Binding a methionine-rich surface on a bacterial SCP2 domain

A surface rich in methionine offers a binder flexible, oily side chains but few directional interactions with which to fix its position. This was the problem posed by a bacterial SCP2 domain-containing protein, whose site combined helical methionines and a phenylalanine with a short strand and an aspartate-bearing loop.

The target sequence was: MAGQAESVKDVFERHMPERLKNKPDVVAKIAAVYQFNISGPTGGQWSVDCTKPGGAVAAGTDAAAKCTVACTDADFLNIVNGKLNAQMAFMAGKLKIQGDMGLAMKLQQILS

The starting design, a three-helix minibinder of 63 residues, was: NEERELYVRIAREYAREARKQGKFTKRVKREAVKRLKRTAAKDPNMSSDEADELTEEVKEAVQ

In silico complex, binder last:
Amino acid sequence: MAGQAESVKDVFERHMPERLKNKPDVVAKIAAVYQFNISGPTGGQWSVDCTKPGGAVAAGTDAAAKCTVACTDADFLNIVNGKLNAQMAFMAGKLKIQGDMGLAMKLQQILS
Amino acid sequence: NEERELYVRIAREYAREARKQGKFTKRVKREAVKRLKRTAAKDPNMSSDEADELTEEVKEAVQ
């Protein structure tokens, strides 16, 4: 995300849909569904579906997810805004990954 | 196994960065290995034998 994202909801509901539509080659390379479970007072659940042309982001859960990512709302914003390295956060226990780690590594292409 | 190599690379990068920050105690190393082992055990691209081998490789990588 260029500049500072101010909320988790803005990332998922405004910034990410625009990024996915503008990067169809990245969507095609991923070809999987992510589940994000963001805790904290401004958190929530969103799915990011890269199996569809142009991608799709929806509030809620998607059982088809091959990679589930969980962290606090503050940690998520720090990662997206470049203040916290995602791999360091994972190893430190601030970012939890379940499922395909290769897909988790590709997230950098749609979050930053 | 490509997935196993990915986990080892993540551990090496973490160790490199943690040493630069001076926060890489024995306890921090042990907890990081445990988290990575648990994650790999639930990765569908990892067999149980590969996950066991990974644990030892990661321990060496974070030394």
């Amino acid at each position: 995300m260029a500049g500072q994202a101010e909320s988790v909801k803005d990332v998922f509901e405004r910034h990410m849909p625009e990024r996915l539509k503008n990067k169809p080659d990245v969507v095609a390379k991923i070809a999987a569904v992510y589940q994000f479970n963001i805790s904290g007072p401004t958190g929530g659940q969103w799915s990011v579906d890269c199996t569809k042309p142009g991608g799709a982001v929806a509030a809620g859960t998607d059982a088809a997810a091959k990679c589930t990512v969980a962290c606090t709302d503050a940690d998520f914003l720090n990662i997206v805004n470049g203040k916290l390295n995602a791999q360091m956060a994972f190893m430190a226990g601030k970012l939890k990954i379940q499922g395909d780690m290769g897909l988790a590594m590709k997230l950098q292409q749609i979050l930053s | 196994n490509e997935e196993r190599e990915l986990y080892v690379r993540i551990a090496r990068e973490y160790a490199r960065e943690a040493r630069k920050q001076g926060k890489f105690t024995k306890r921090v190393k042990r907890e990081a290995v445990k988290r990575l082992k648990r994650t790999a055990a639930k990765d569908p691209n990892m067999s149980s034998d590969e996950a066991d081998e990974l644990t030892e490789e990661v321990k060496e990588a974070v030394q």

All structures and effects on binding were computed, and none was measured. At each step a script changed the parent sequence, meaning the best design so far, and the variant was compared with that parent. Changes were always in the binder, and residues numbered 85 or higher belong to the target.

The first step was E13F+E17Y, in helix 1. E13 grazed target Q87 and M88, while E17 lay against M88. Predicted binding was greatly reduced. The variant could not be placed reliably on the target, so its contacts were unknown. Aromatic rings may have been too bulky for this edge of the site.

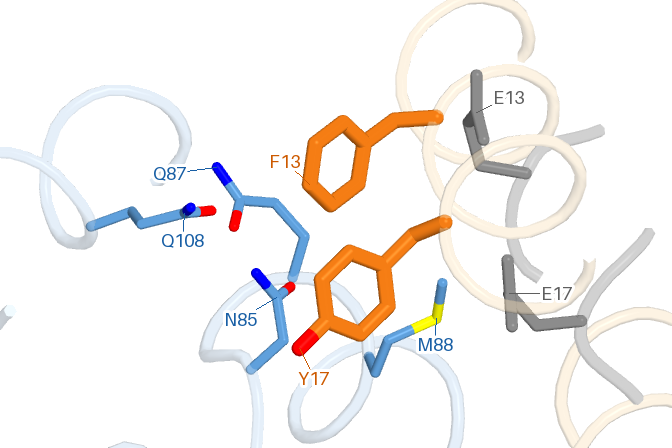
E13F+E17Y near target N85, Q87, M88 and Q108, with old side chains gray, new ones orange and target residues blue. Throughout, dashed lines are the polar contacts of just the one model drawn; the text goes by what most predictions agree on, which may be fewer bonds.

E13H+P44V changed the same lightly engaged glutamate and a loop proline that rested on target G99. Predicted affinity decreased sharply, and no dependable bound arrangement emerged. Losing proline could have loosened the loop, although the histidine might also have contributed.

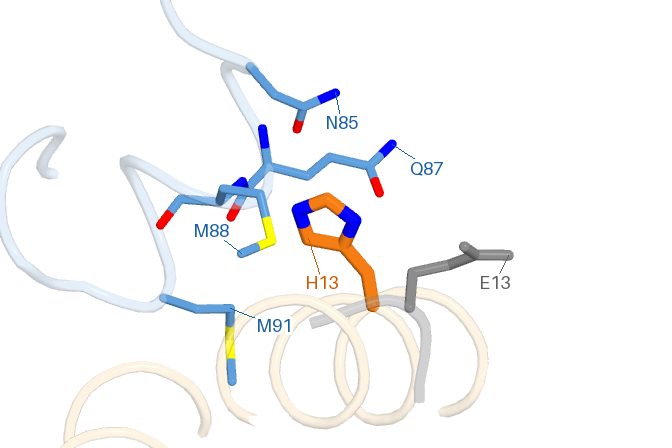
E13H, overlaid on the parent's pose, with target N85, Q87, M88 and M91.

R35Y replaced a helix 2 arginine that hydrogen-bonded to the backbone of target M91 and A92 and lay across A92 and G93. This single change was predicted to be very harmful. The binder's position became uncertain, perhaps because a rigid phenol could not reproduce the reach and hydrogen-bond donors of arginine.

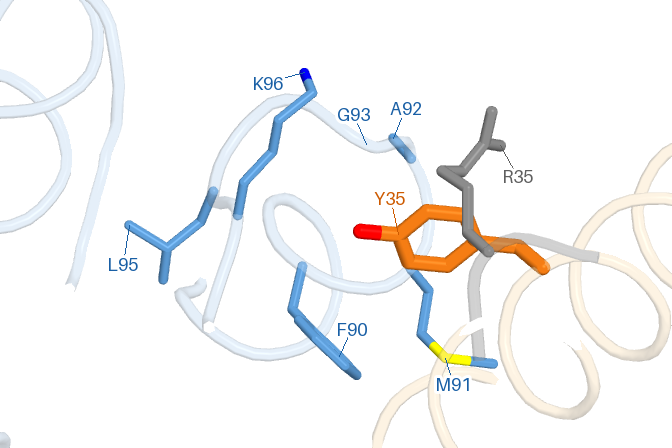
R35Y beside target F90, M91, A92, G93, L95 and K96.

Next came E17P+L36A. E17 touched target M88, and L36 in helix 2 touched M91. The variant underperformed badly in silico, yielding no trustworthy complex. Either change offered a plausible cause, since proline disrupts a helix and alanine removes most of leucine's nonpolar surface.

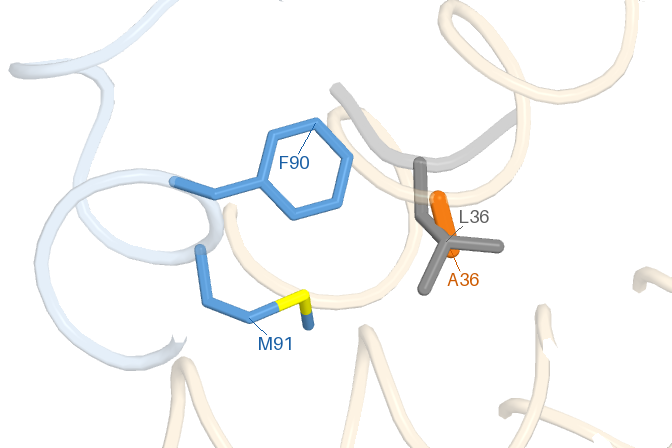
L36A, superimposed on the parent's pose, with target F90 and M91.

K42Y+P44S altered the end of helix 2 and the following loop, where K42 brushed target Q98 and G99 and P44 met G99. Predicted affinity was much lower, and the contacts could not be assigned. This second replacement of P44 again suggested a role for its rigidity, though neither had been made alone.

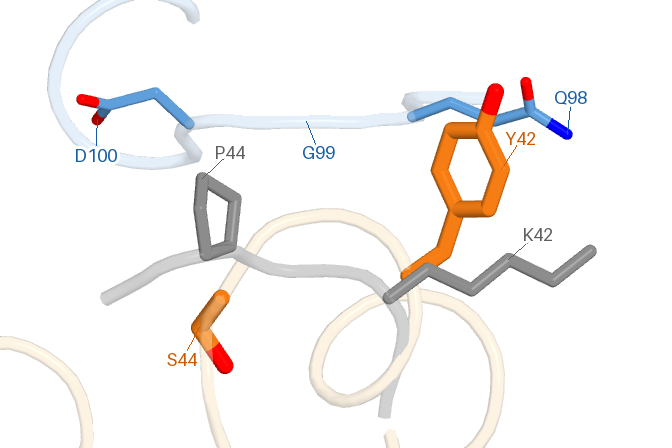
K42Y+P44S, overlaid on the parent's pose, near target Q98, G99 and D100.

T39E changed a helix 2 threonine seated against target F90 and I97. Predicted binding was reduced. E39 kept F90 but lost I97. Elsewhere, binder R9 gained contact with target M105 and E13 hydrogen-bonded to Q87, while E3 lost its backbone bonds to M101 and G102 and L6 left M105. A longer, charged residue in this nonpolar spot probably shifted the binder.

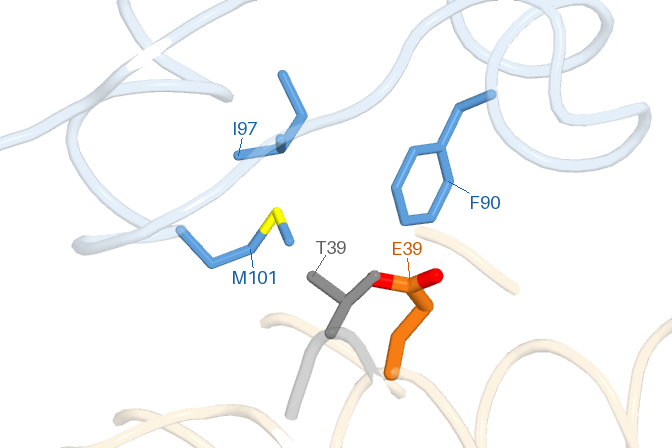
T39E among target F90, I97 and M101.

In I10F+A32F, phenylalanines replaced I10, which reached from helix 1 to target F90, M91, M101 and M105, and A32, which only skimmed M91 from helix 2. The pair was predicted to be highly harmful. No convincing binding mode was found, possibly because the rings crowded the middle of the interface.

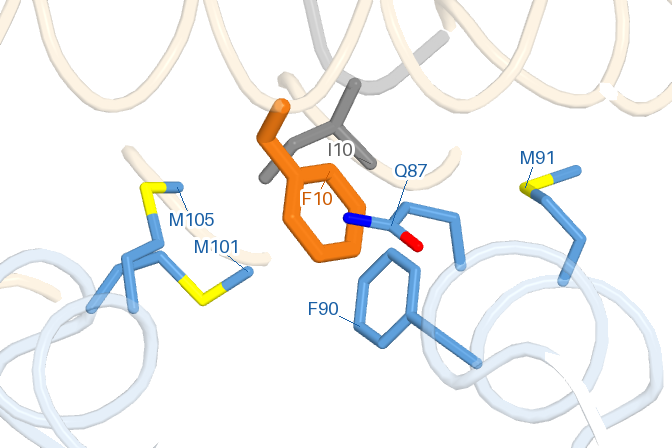
I10F with target Q87, F90, M91, M101 and M105.

I10V+T39V shortened I10 within that nonpolar cluster and exchanged the hydroxyl of T39, beside target F90 and I97, for a methyl group. Predicted affinity decreased steeply. With no reliable complex to inspect, thinner packing at position 10 and loss of the hydroxyl both remained possible explanations.

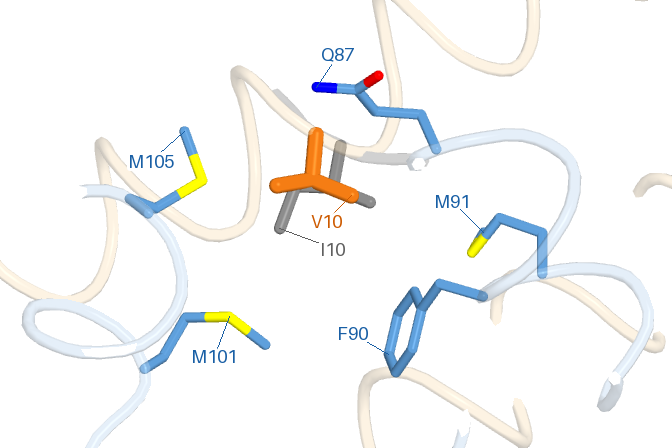
I10V facing target Q87, F90, M91, M101 and M105.

I10K+D43G combined another change at I10 with replacement of loop residue D43, which hydrogen-bonded to the backbone of target M101. Predicted binding was severely reduced, and the variant found no well-defined position. Burying lysine among methionines would be costly, and glycine would remove the aspartate's bonding group while making the loop more flexible.

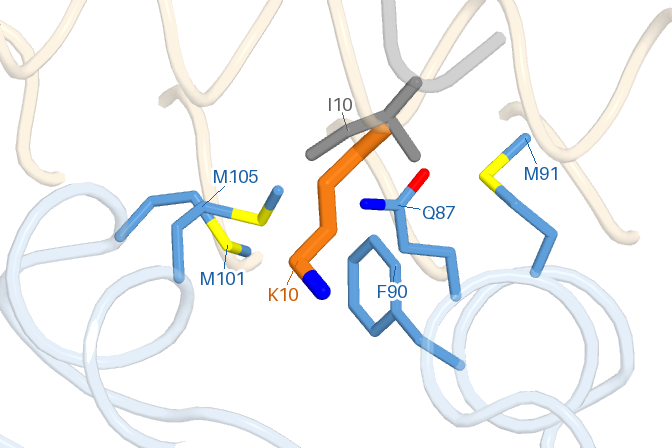
I10K, laid over the parent's pose, with target Q87, F90, M91, M101 and M105.

E31D+K42T changed two helix 2 residues. E31 had no lasting contact with the target, and K42 only brushed Q98 and G99. Predicted binding was improved, and this variant replaced the starting design as the parent sequence. D31 remained unengaged, but T42 settled against target Q98 and hydrogen-bonded to the G99 backbone, while binder T39 gained a bond to the I97 backbone. The short threonine probably let helix 2 fit more closely, although its effect was not separated from that of D31.

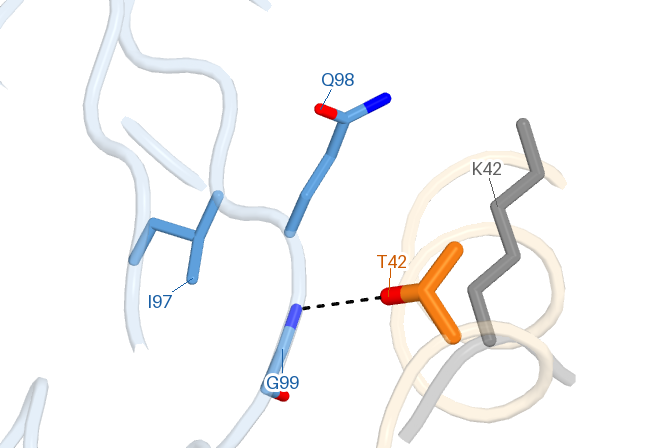
K42T alongside target I97, Q98 and G99.

E13D shortened a glutamate that, in the new parent, made only glancing contact with target M88. Predicted binding was essentially unchanged, and the parent was kept. D13 lightly touched Q87 and M88, suggesting that the length of this peripheral acid mattered little.

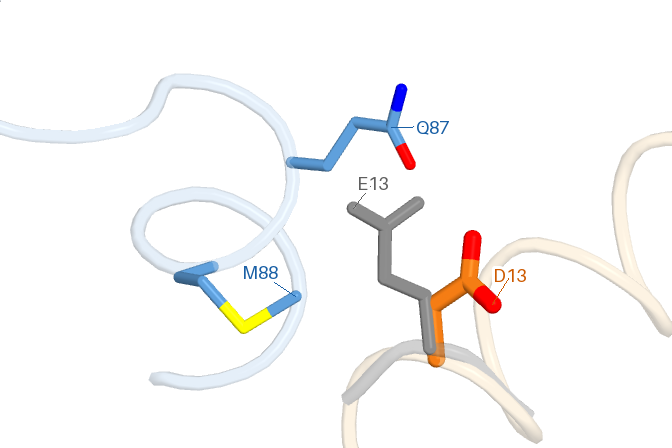
E13D next to target Q87 and M88.

E17D+D43E altered the lengths of two acids. E17 lay on target M88, while D43 contacted G99 and the similarly charged D100 and bonded to the M101 backbone. Predicted affinity was far lower. D17 still met M88, and E43 kept the bond and stayed near D100, but it lost G99, and binder E3 lost its backbone bond to M101. The longer acid may have fitted the loop poorly, but these modest differences did not fully explain so large an effect.

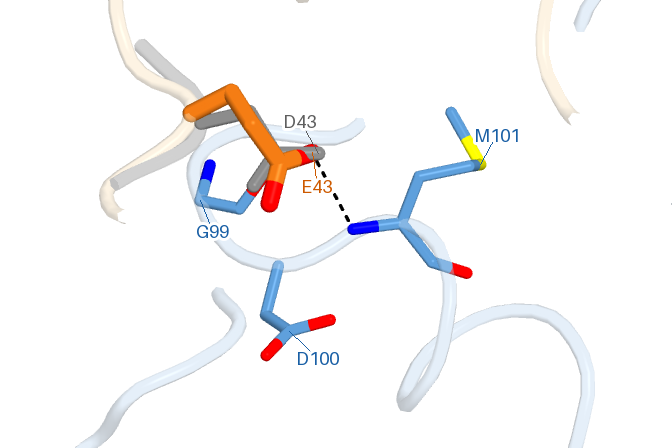
D43E with target G99, D100 and M101.

T39V+T42K replaced both threonines along the target's strand and loop. T39 contacted F90 and I97, T42 contacted Q98, and they bonded to the backbone at I97 and G99, respectively. The variant underperformed in silico. V39 retained only F90, and K42 merely grazed Q98 and G99, although binder L36 gained F90. Loss of the backbone hydrogen bonds was a likely cause.

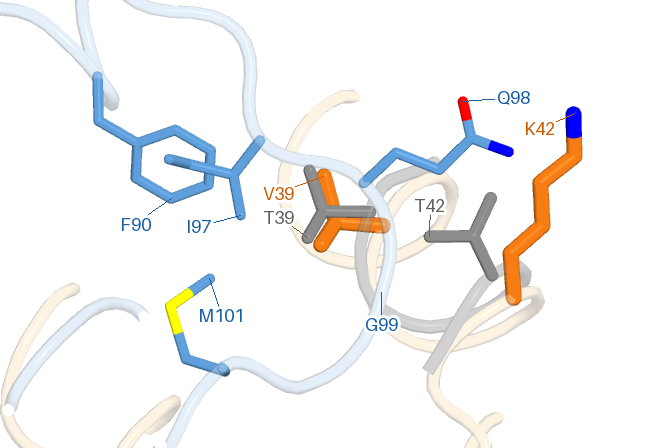
T39V+T42K near target F90, I97, Q98, G99 and M101.

A32F+R35Y put two rings on helix 2, where A32 skimmed target M91 and R35 bonded to the M91 backbone and covered A92 and G93. Predicted affinity decreased greatly. F32 pressed on M91, and Y35 met F90 and bonded to the L95 backbone. Binder E13 gained a bond to Q87 and L36 switched from M91 to F90, but Y14 lost M88 and T39 lost its bond to I97. The rings apparently made their contacts at the expense of the existing fit.

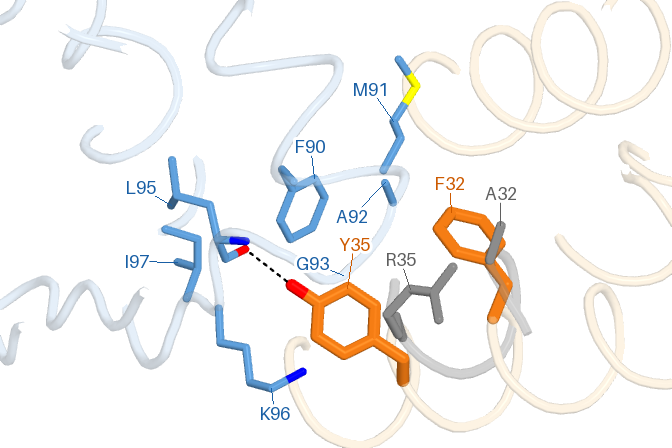
A32F+R35Y with target F90, M91, A92, G93, L95 and I97.

Y14W+L36E changed two neighbours of target M91, of which Y14 also rested on M88. Predicted binding was strongly reduced, and no credible complex was obtained. A carboxylate against methionine was probably unfavourable, and the larger tryptophan may have added strain.

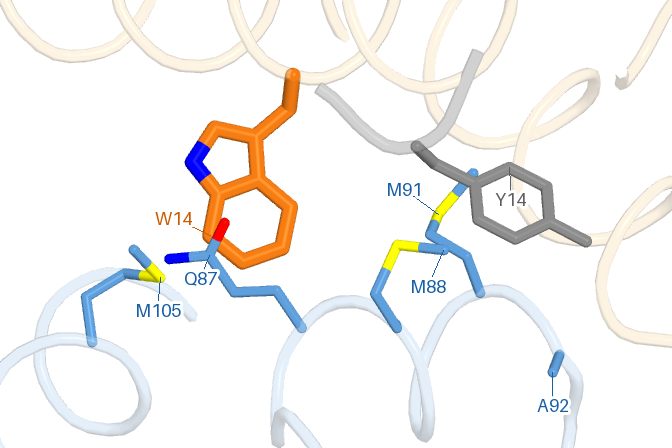
Y14W, overlaid on the parent's pose, with target Q87, M88, M91, A92 and M105.

A18M lengthened a helix 1 alanine that had no persistent contact with the target. Predicted affinity was much higher, and the change joined E31D+K42T in the parent sequence. M18 made no persistent contact either, so the interface did not explain the gain. Methionine may have improved packing within the binder and steadied its helices.

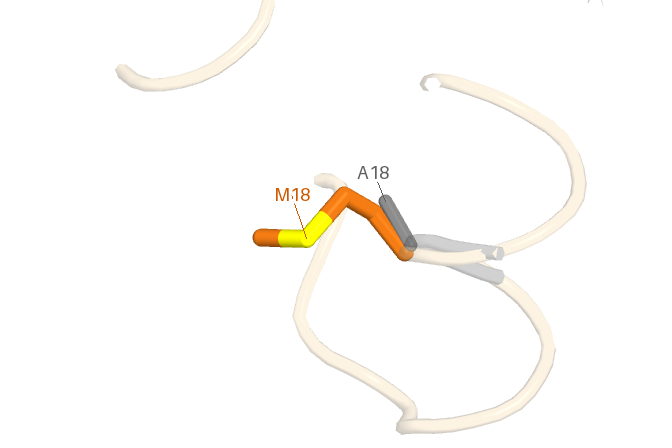
A18M in the binder, with no target residue near enough to be drawn.

I10L+L36I exchanged two side chains for their isomers. In this parent, I10 touched target M91, M101 and M105, and L36 touched M91. The variant outperformed its parent in silico, and both changes were carried forward. L10 now met Q87 and M91, while I36 reached F90 as well as M91. Moving the branch points while preserving size and nonpolar character may have refined the fit, but neither change could be credited alone.

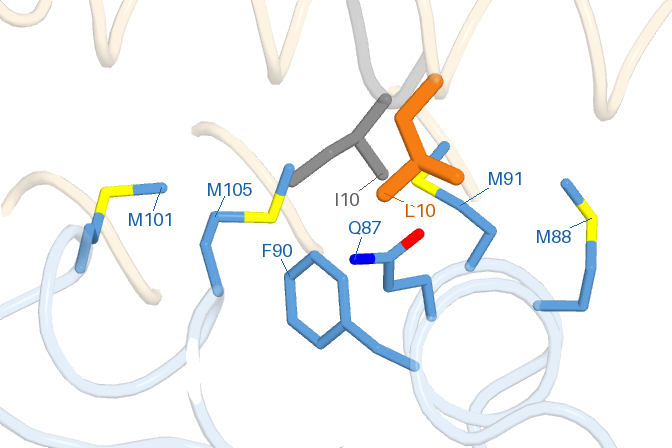
I10L among target Q87, M88, F90, M91, M101 and M105.

K34E+E53D changed residues in helices 2 and 3, neither of which consistently touched the target. The pair was predicted to be harmless but offered no clear gain, and it was not retained. The new residues also stayed out of the interface, which probably accounted for the tolerance.

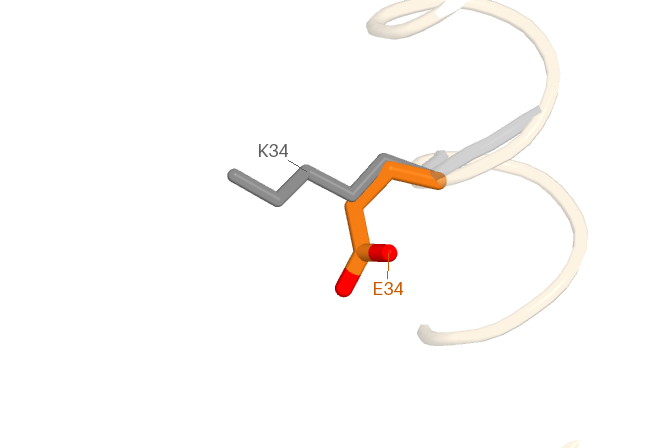
K34E in the binder, with no target residue within drawing distance.

Y7M+A11Y altered helix 1, where Y7 nestled among target F90, M101 and M105 and bonded to the M101 backbone, and A11 just reached M91. Predicted binding was greatly reduced. M7 kept the nonpolar contacts but not the hydrogen bond, and Y11 lay on M91 while binder I36 lost both F90 and M91. The new ring may have displaced I36, compounding the loss of the Y7 hydroxyl.

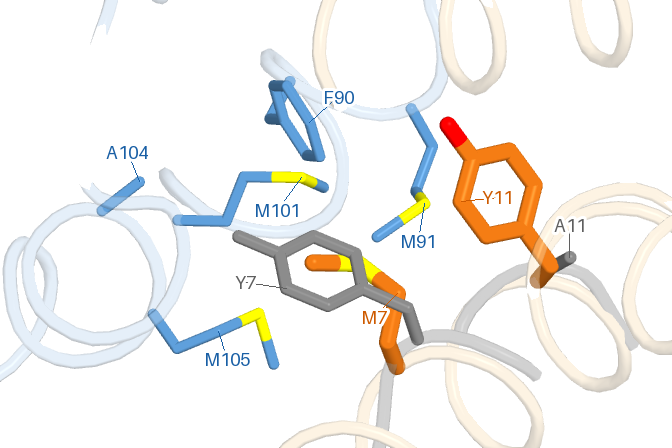
Y7M+A11Y facing target F90, M91, M101, A104 and M105.

The best design overall carried I10L+A18M+E31D+L36I+K42T. Its predicted affinity was far higher than that of the starting design, and its interface was modelled with confidence.

Its sequence was: NEERELYVRLAREYAREMRKQGKFTKRVKRDAVKRIKRTAATDPNMSSDEADELTEEVKEAVQ

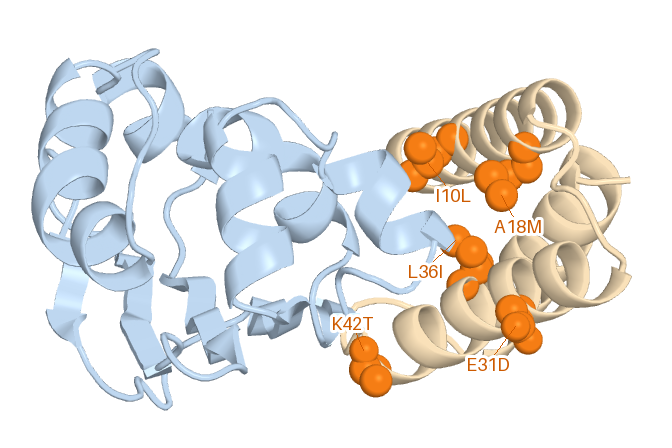
The whole final complex, with the target pale blue, the binder pale orange and side chains that differ from the start as orange spheres.

For this target, the predictions favoured a closely fitted nonpolar centre. Binder L6, Y7, L10, Y14, I36 and L54 together covered target M88, F90, M91, M101 and M105. The preferred combination had medium-sized branched side chains at positions 10 and 36 and tyrosines at 7 and 14. Outside the interface, methionine was strongly favoured over alanine at 18.

Around that centre, the predictions favoured polar residues able to reach the target's backbone: arginine at 35 for M91, threonine at 42 for G99, and aspartate at 43, along with Y7, for M101. Threonine suited position 39 beside F90 and I97, and the binder's loop kept P44 against G99 and N45 bonded to D100.

The predictions argued against tyrosine at 35 and glutamate at 39, each tested alone. Paired changes suggested, less certainly, avoiding charged or smaller residues at 10 and 36, aromatic rings at 10, 11 and 32, and replacement of E17 or P44. Extra hydrophobic bulk at the interface was not enough, and the favoured designs covered the methionines while keeping hydrogen bonds to the backbone around them.